Reading a nanobody interface on a ribbon-helix-helix protein

The surface this nanobody covers is built around a helix, the loop that follows it and the nearby tail of the target, a ribbon-helix-helix domain-containing protein from Alphaproteobacteria. Nothing here has been measured: the structures and all effects on binding are a model's predictions.

Target sequence: MTGTIVKRSIEIAGHRTSISLEDAFWAALKDIAAIEGKTLRALIAEIDSSRGGTNLSSAIRLRVLAHYRHP

Starting nanobody: QVQLQQSGGGLVQAGGSLRLSCAASGRDFSSLAMGWFRQAPGKEREFVGGIGSIFSRTTYADSVRGRFTISRDDAKATVYLQMNSLKPEDTAVYYCATRVWSYRGGEDDEELIWGQGTQVTVSS

Backbone model:
């Protein structure tokens, strides 16, 4: 069981952005993108554009939570 | 390297049912999310639905919701598309797909791996 936060860099709209997530959340995010028929980059860009003042890693965790809370 | 082998398909009358299969080899299937796509003549390939590796969560395109069901059997490394209440507009080549991430080089974010395609023809 991995609880270690891993820092990852990803390019969104031409800018490098840092994401710090546990492996379980990263895997869940990849899973969500795949079952929604979109790339991981596209899913992260959607989350980034709609997050308002929330930091990106936190917004991703909330998106993962929302996905699995609702059937 | 993941390879996807499809089976099933064929000709069926409207209102009928078919089940498509997609067997994966090469990598740990239980960690893969699997998707189904279709391409009708003269149209772009479109997403049909997918099944996740976590709780086998499913998502469907609106056009097939309630009629199609995706399931997986991790022991057989196979994903299924159960198609019920088929309509002529479901006629297409159906593809299974998965995304893989390469640690070699790291420059490719993801690679979409496709099955060979399976024709489904629904007659009226």
């Amino acid at each position: 069981m991995t609880g270690t936060i891993v820092k990852r860099s990803i390019e969104i709209a031409g800018h490098r952005t840092s994401i710090s997530l546990e492996d379980a959340f990263w895997a869940a995010l990849k899973d969500i993108a795949a079952i929604e028929g979109k790339t991981l980059r596209a899913l992260i860009a959607e989350i980034d554009s709609s997050r308002g003042g929330t930091n990106l890693s936190s917004a991703i965790r909330l998106r993962v939570l929302a996905h699995y809370r609702h059937p | 390297q993941v390879q996807l082998q499809q089976s099933g398909g064929g000709l069926v009358q409207a209102g009928g049912s078919l089940r498509l299969s997609c067997a994966a080899s090469g990598r740990d299937f239980s960690s893969l999310a699997m998707g189904w796509f279709r391409q009708a003549p003269g149209k772009e390939r479109e997403f049909v639905g997918g099944i996740g590796s976590i709780f086998s969560r499913t998502t469907y395109a609106d056009s097939v919701r309630g009629r199609f069901t995706i399931s997986r059997d991790d022991a057989k490394a196979t994903v299924y598309l159960q198609m019920n209440s088929l309509k002529p507009e479901d006629t297409a080549v159906y593809y299974c797909a998965t995304r893989v991430w390469s640690y070699r080089g790291g420059e490719d974010d993801e690679e979409l791996i496709w099955g060979q395609g399976t024709q489904v023809t629904v007659s009226s």

Residues are numbered sequentially along each chain, without an antibody numbering scheme. Every swap is in the binder, and each variant is made from and compared with the parent sequence, meaning the best design so far.

We begin in CDR2 with Gly50→Tyr and Ile54→Leu. Gly50 grazes target Ile35, while Ile54 rests on target Ala28, Asp31 and Tyr68 and makes a backbone hydrogen bond to Asp31. This form is predicted to perform far worse than the parent sequence. No reliable pose emerges. A tyrosine may not fit where glycine sat, though the swaps are not separated.

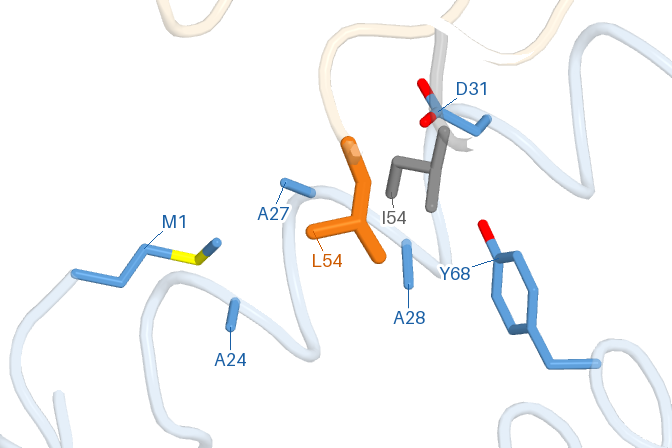
Ile54→Leu near target Ala28, Asp31 and Tyr68, with the old side chain gray, the new one orange and target residues blue. Dashes in these pictures mark polar contacts in a single prediction; the text counts only contacts that most of the models share.

Ile51→Gly comes with Arg57→Asn. Ile51 only brushes target Ile35, whereas Arg57 lies against target Ile35 and His67 and hydrogen-bonds to the backbone of His67 and His70. On this prediction, binding would be much weaker. The complex is left uncertain. Asparagine may be too short to reach the target's tail, and glycine may loosen CDR2.

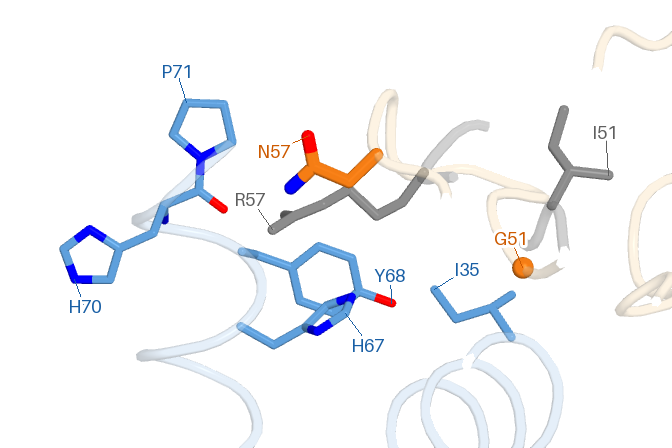
Arg57→Asn and Ile51→Gly, overlaid on the parent's pose near target Ile35, His67 and His70.

Gly50→Pro and Ile54→Ala return to the glycine beside target Ile35 and the isoleucine on target Ala28, Asp31 and Tyr68. My guess from the model is that they greatly weaken binding. There is no dependable placement to inspect, but proline constrains the backbone and alanine gives up nonpolar surface, so either could be costly.

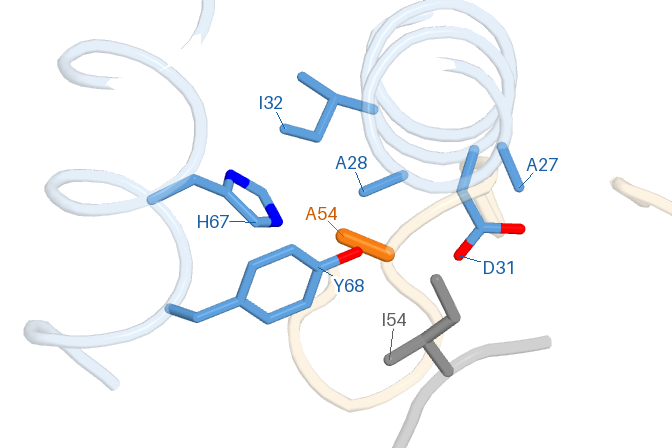
Ile54→Ala, overlaid on the parent's pose near target Ala28, Asp31 and Tyr68.

Another variant combines Gly50→Tyr, Gly52→Ser, Asp109→Leu and Glu110→Thr. Both glycines skim target Ile35, and Gly52 also Asp31. In CDR3, Asp109 has no steady partner, while Glu110 touches target Thr39 and hydrogen-bonds to the Leu40 backbone. The predicted effect is strongly unfavorable, with no settled pose. Crowding at the glycines is one possible cause among several.

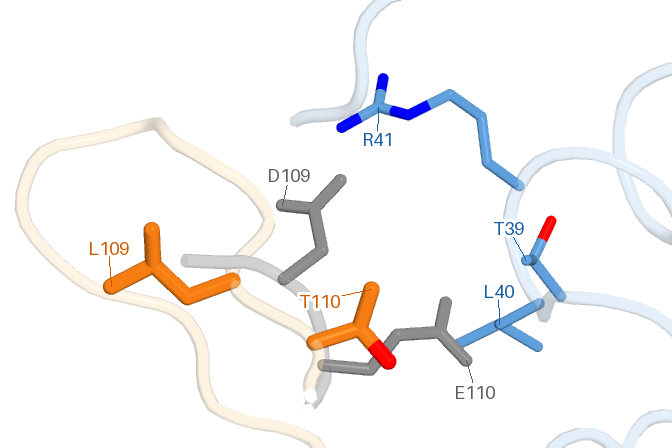
Glu110→Thr and Asp109→Leu, overlaid on the parent's pose near target Thr39, Leu40 and Arg41.

Ile51→Leu alters a residue at the very edge of target Ile35. Against the target, the leucine form is computed to perform worse than the parent sequence. The faint contact persists, so the interface offers no explanation. Isoleucine's branching may better support the binder's own fold.

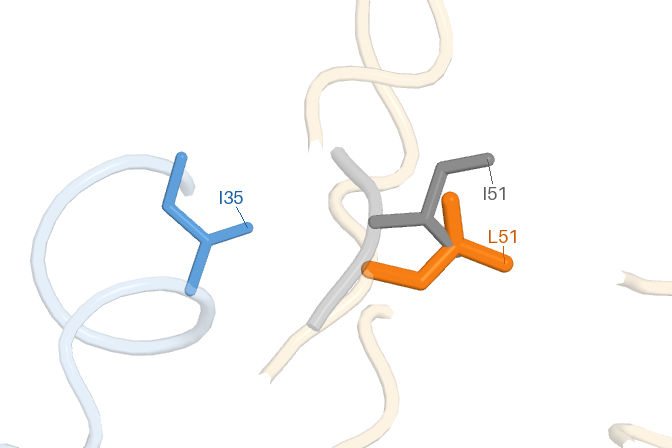
Ile51→Leu beside target Ile35.

Thr59→Asn is paired with Tyr103→Gly. Thr59, in CDR2, leans on target Ile35, and Tyr103, in CDR3, has no lasting target contact. On this prediction, binding would be stronger, and the variant becomes the parent sequence. Asn59 keeps the packing and adds a hydrogen bond to the backbone of target Ile35, while Gly103 stays unengaged. The amide's new bond is a plausible reason, although the glycine may contribute.

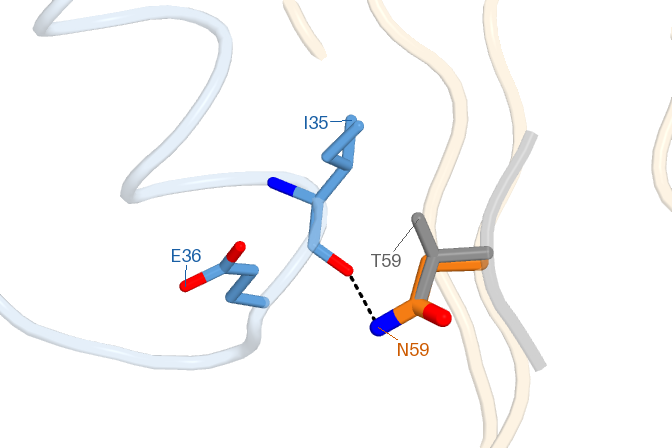
Thr59→Asn near target Ile35 and Glu36.

Gly52→Ala and Asn59→Ile change the glycine close to target Asp31 and Ile35, and the asparagine just bonded to Ile35. I expect from the model that they sharply weaken binding. No trustworthy pose is found. Isoleucine's side chain cannot hydrogen-bond, and even alanine's methyl may crowd position 52.

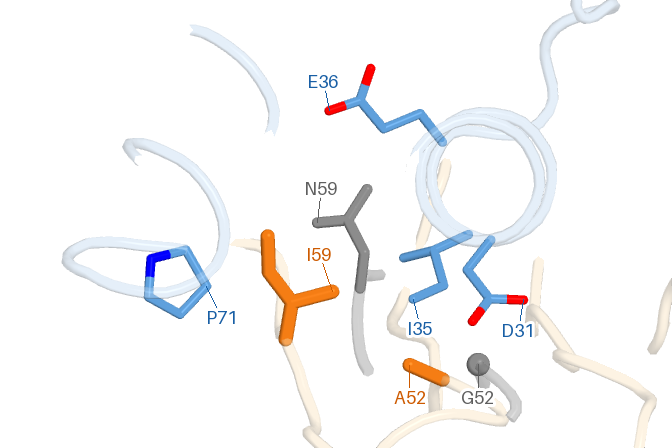
Asn59→Ile and Gly52→Ala near target Asp31, Ile35 and Glu36.

Glu107→Asp shortens a CDR3 side chain that touches target Arg41 and forms a salt bridge with it. The prediction shows essentially no effect, and the parent sequence stays. Asp107 retains the bridge and also touches target Ile10. Keeping the negative charge probably matters more here than length.

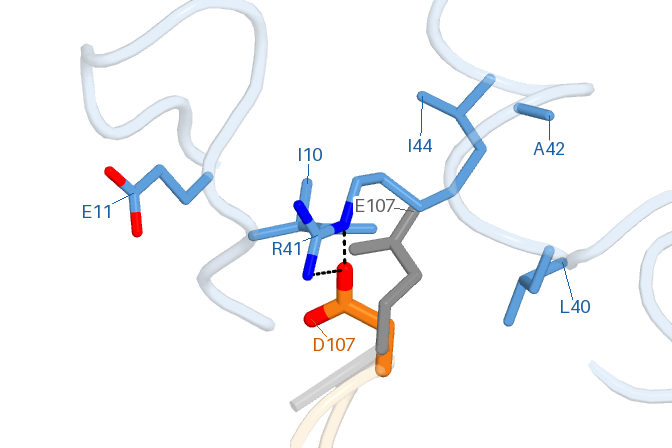
Glu107→Asp near target Ile10, Glu11 and Arg41.

Ala33→Trp enlarges a CDR1 residue that sits against target Asp31. The tryptophan form is predicted to perform far worse than the parent sequence. The model cannot place it with confidence. Since this is a lone swap, a reasonable inference is that the space against the helix is too small for an indole ring.

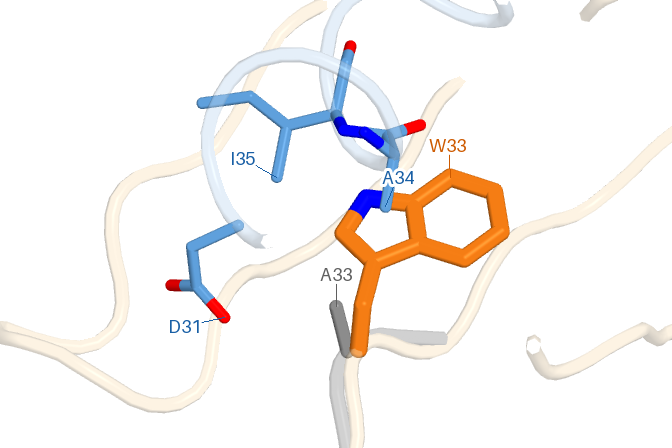
Ala33→Trp, overlaid on the parent's pose near target Asp31, Ala34 and Ile35.

Gly106→Leu and Glu110→Phe both lie in CDR3. Gly106 has no regular partner, and Glu110 hydrogen-bonds to the backbone of target Leu40. On this prediction, the pair would make binding weaker. Leu106 just reaches target Ser9 and Ile10, and Phe110 rests on target Thr39 without the hydrogen bond. These nonpolar contacts may not repay the lost bond or lost flexibility.

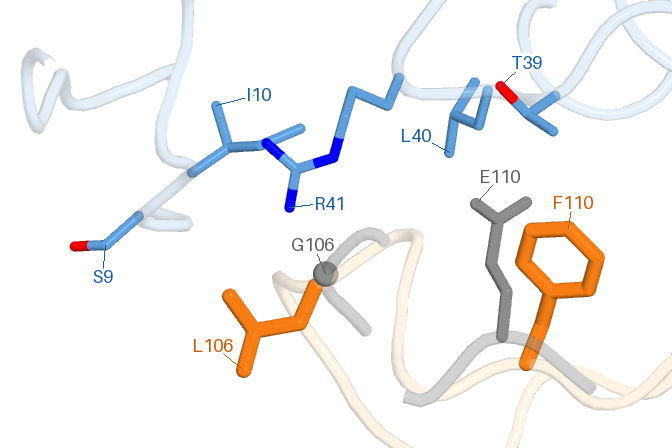
Glu110→Phe and Gly106→Leu near target Ser9, Ile10, Thr39 and Leu40.

Ala33→Asp and Gly106→Ile revisit the alanine on target Asp31 and the unengaged glycine. My guess, following the model, is that they weaken binding. Asp33 touches target Ala34 but brings its negative charge close to target Asp31, and Ile106 finds no steady partner. Repulsion may outweigh a salt bridge gained between binder Glu107 and target Arg16, though losing the glycine could also hurt.

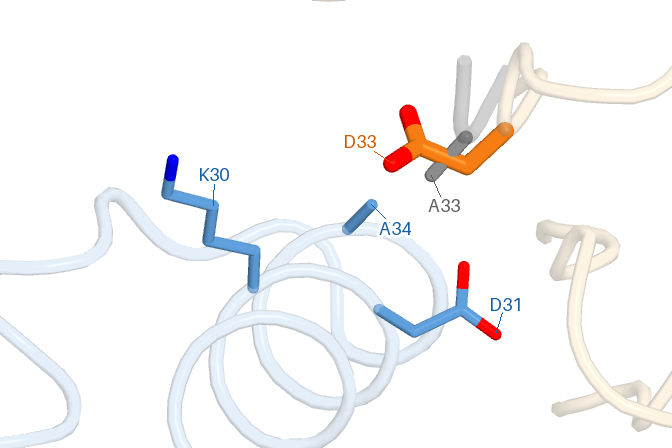
Ala33→Asp near target Lys30, Asp31 and Ala34.

Asn59→Tyr replaces the amide that touches target Ile35 and bonds to its backbone. The computed effect is strongly unfavorable. Tyr59 lies against target Ile35 and Glu36, but the hydrogen bond is gone. A short, well-placed polar group seems worth more here than broader packing.

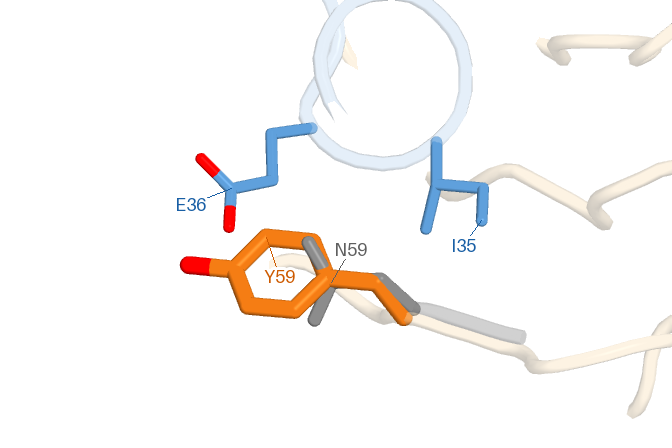
Asn59→Tyr near target Ile35 and Glu36.

Ile51→Phe, Ser53→Gly, Arg57→His and Arg99→Leu arrive together. Ile51 grazes target Ile35, Ser53 hydrogen-bonds to target Asp31, Arg57 bonds to and lies along the target's tail, and Arg99 touches target Thr39. This form is predicted to perform far worse than the parent sequence, and its pose is unresolved. Losing the serine hydroxyl and the arginine's reach could both matter, but no single swap can be blamed.

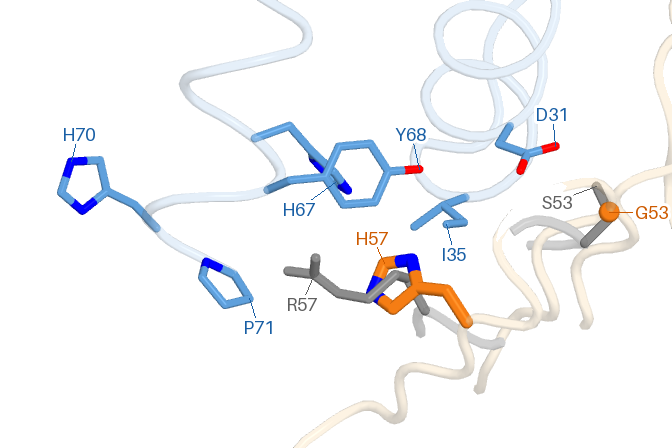
Arg57→His and Ser53→Gly near target Asp31, His67, Tyr68 and His70.

Arg99→Tyr changes a CDR3 residue whose only partner is target Thr39. On this prediction, it would make binding stronger, and it is carried forward. Tyr99 nestles against target Lys30, Ala33, Ala34, Lys38 and Thr39, hydrogen-bonding to the backbone of Ala33 and Lys38. A ring tipped with a hydroxyl appears to suit this turn from helix to loop, and removing a positive charge near lysines may help. Binder Phe37 now meets target Gly37, while binder Trp101 trades packing on target Lys30 for Ile10 and gains a backbone hydrogen bond to Trp26.

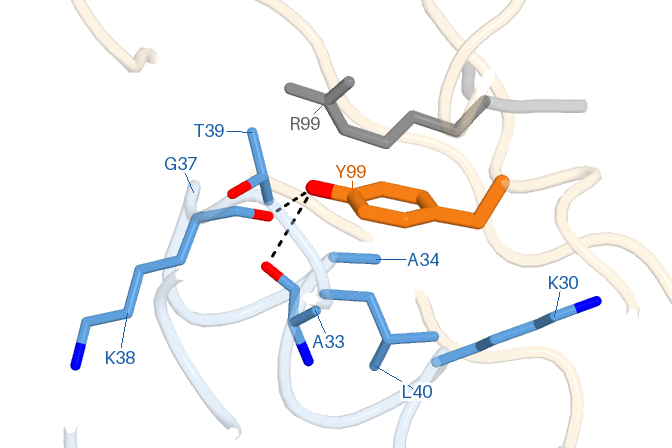
Arg99→Tyr among target Lys30, Ala33, Ala34, Lys38 and Thr39.

Ile54→Phe puts a ring in place of the side chain lying on target Ala28, Asp31 and Tyr68. My reading of the prediction is that binding is about unchanged, so the swap is not kept. Phe54 covers target Ala27, Ala28 and Tyr68 and preserves the backbone bond to Asp31. The patch seems to accept either large nonpolar shape.

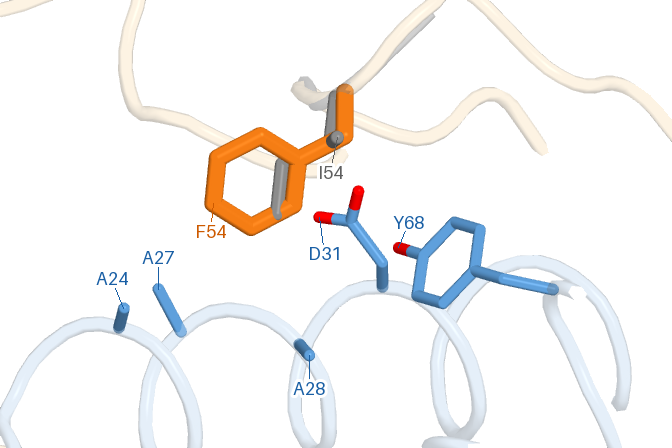
Ile54→Phe near target Ala27, Ala28, Asp31 and Tyr68.

Met34→Phe, Ile54→Phe, Phe55→Leu and Glu107→Asp form the next variant. Met34 skims target Ala34, Ile54 holds the patch just described, Phe55 rests on target Tyr68, and Glu107 now only brushes target Arg41. The predicted effect is favorable, and all four swaps enter the parent sequence. Phe34 remains peripheral, while Phe54 and Leu55 both meet target Tyr68. Asp107 forms salt bridges with target Arg16 and Arg41, touches Ile10 and bonds to the backbone of Glu11, despite that residue's like charge. This network may explain the gain, but Asp107 and Phe54 were each neutral alone in earlier parents, so credit belongs to the combination.

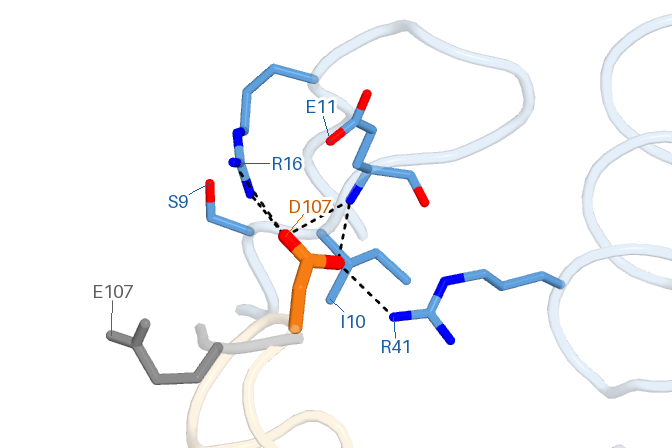
Glu107→Asp near target Ile10, Glu11, Arg16 and Arg41.

Asn59→Thr accompanies Glu111→Lys. Asn59 bonds to the backbone of target Ile35. Glu111, in CDR3, now lies against target Leu40 and Arg41, bonds to their backbone and forms a salt bridge with Arg41. This form is predicted to perform far worse than the parent sequence. Thr59 keeps only the packing, and Lys111 disengages, although binder Glu110 picks up target Leu40. Binder Trp101 also loses its bond to target Trp26. Reversing the charge beside an arginine probably adds to the cost of the lost hydrogen bonds.

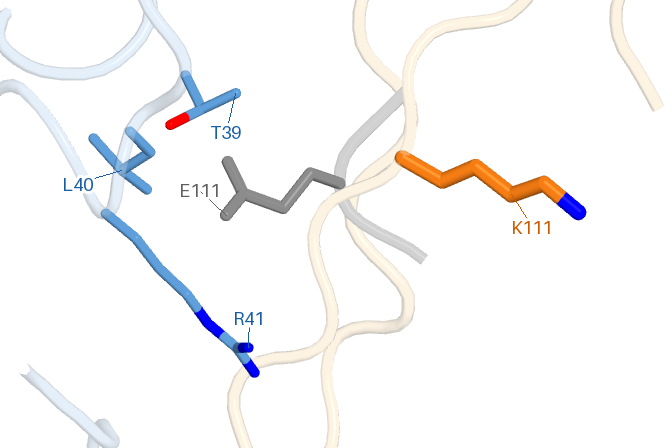
Glu111→Lys near target Thr39, Leu40 and Arg41.

Phe54→Leu, Arg57→His, Trp101→Thr and Glu111→Gln span both main binding loops. Phe54 and Arg57 touch target Tyr68 and bond to Asp31 and His67, respectively. Trp101 sits among target Ile10, Trp26, Leu40 and Arg41, and Glu111 grips Leu40 and Arg41. On this prediction, binding would be much weaker. Leu54 still covers its patch, but His57 loses the bond to target His67, Thr101 merely grazes target Lys30, and Gln111 lets go. Binder Tyr99 and Ser102 lose hydrogen bonds too, suggesting that much of CDR3's hold has loosened.

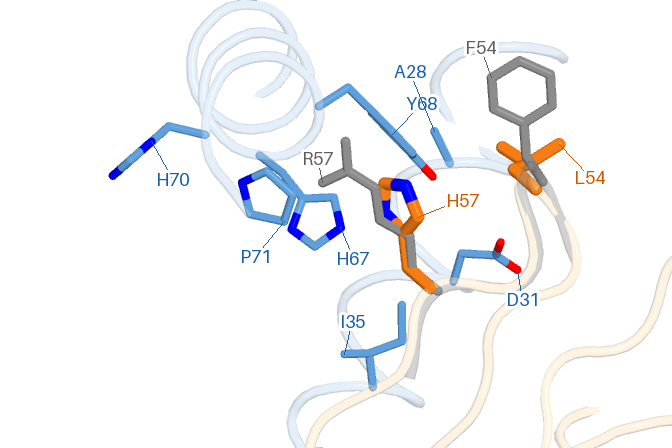
Arg57→His and Phe54→Leu near target Asp31, His67, Tyr68 and Pro71.

Gly50→Arg and Gly52→Ser add side chains where the binder passes close to target Asp31, Ala34 and Ile35. My guess from the model is that they greatly weaken binding. No convincing pose remains. Every variant altering either glycine shares this result, which suggests tight space against the helix, though neither was changed alone.

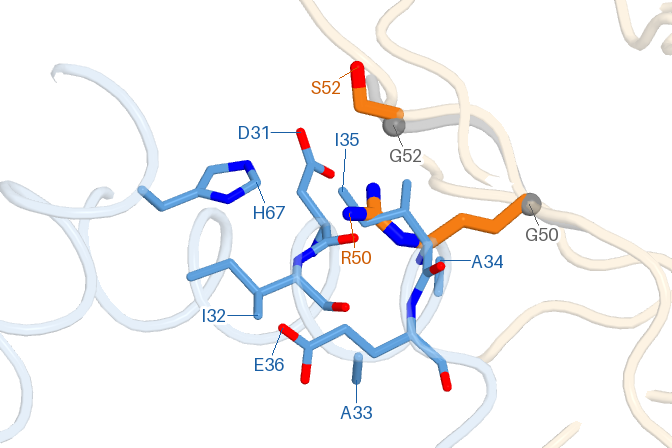
Gly50→Arg and Gly52→Ser, overlaid on the parent's pose near target Asp31, Ala34 and Ile35.

The best design overall carries Met34→Phe, Ile54→Phe, Phe55→Leu, Thr59→Asn, Arg99→Tyr, Tyr103→Gly and Glu107→Asp. It is predicted to bind far better than the start, with a confidently modelled interface.

Final nanobody: QVQLQQSGGGLVQAGGSLRLSCAASGRDFSSLAFGWFRQAPGKEREFVGGIGSFLSRTNYADSVRGRFTISRDDAKATVYLQMNSLKPEDTAVYYCATYVWSGRGGDDDEELIWGQGTQVTVSS

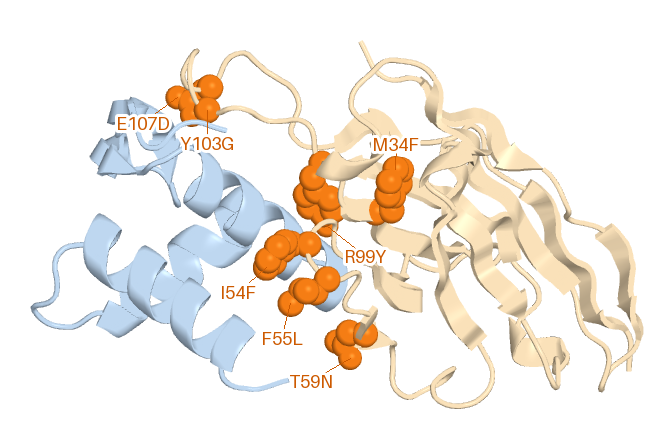
The whole final complex, with the target pale blue, the binder pale orange and side chains that differ from the start as orange spheres.

Along the target helix bearing Asp31 and Ile35, the predictions favor a close fit with small binder residues: Ala33, Gly50, Gly52 and the hydrogen-bonding Ser53. They favor retaining binder Ile51 and using Asn59 to reach the Ile35 backbone, with framework Phe37 and Phe47 covering the helix's end. Toward target Tyr68 and His67, they favor sizeable nonpolar side chains at binder positions 54 and 55 and a long hydrogen-bond donor, arginine, at 57.

In CDR3, the predictions favor Tyr99 where the target's helix turns into its loop, a large aromatic at 101 against target Ile10, Trp26 and Leu40, and acids at 107 and 111 facing target Arg16 and Arg41. Binder Ser102 and Arg104 extend the interface to target Arg8 and Asp23, but were never varied. The predictions argue against bulk at binder positions 33, 50 and 52, an acid next to target Asp31, loss of the acid at binder position 111, and trading hydrogen bonds to the target's backbone for packing alone. Much of this rests on grouped swaps, with the clearest single-swap evidence at binder positions 33, 51, 59 and 99.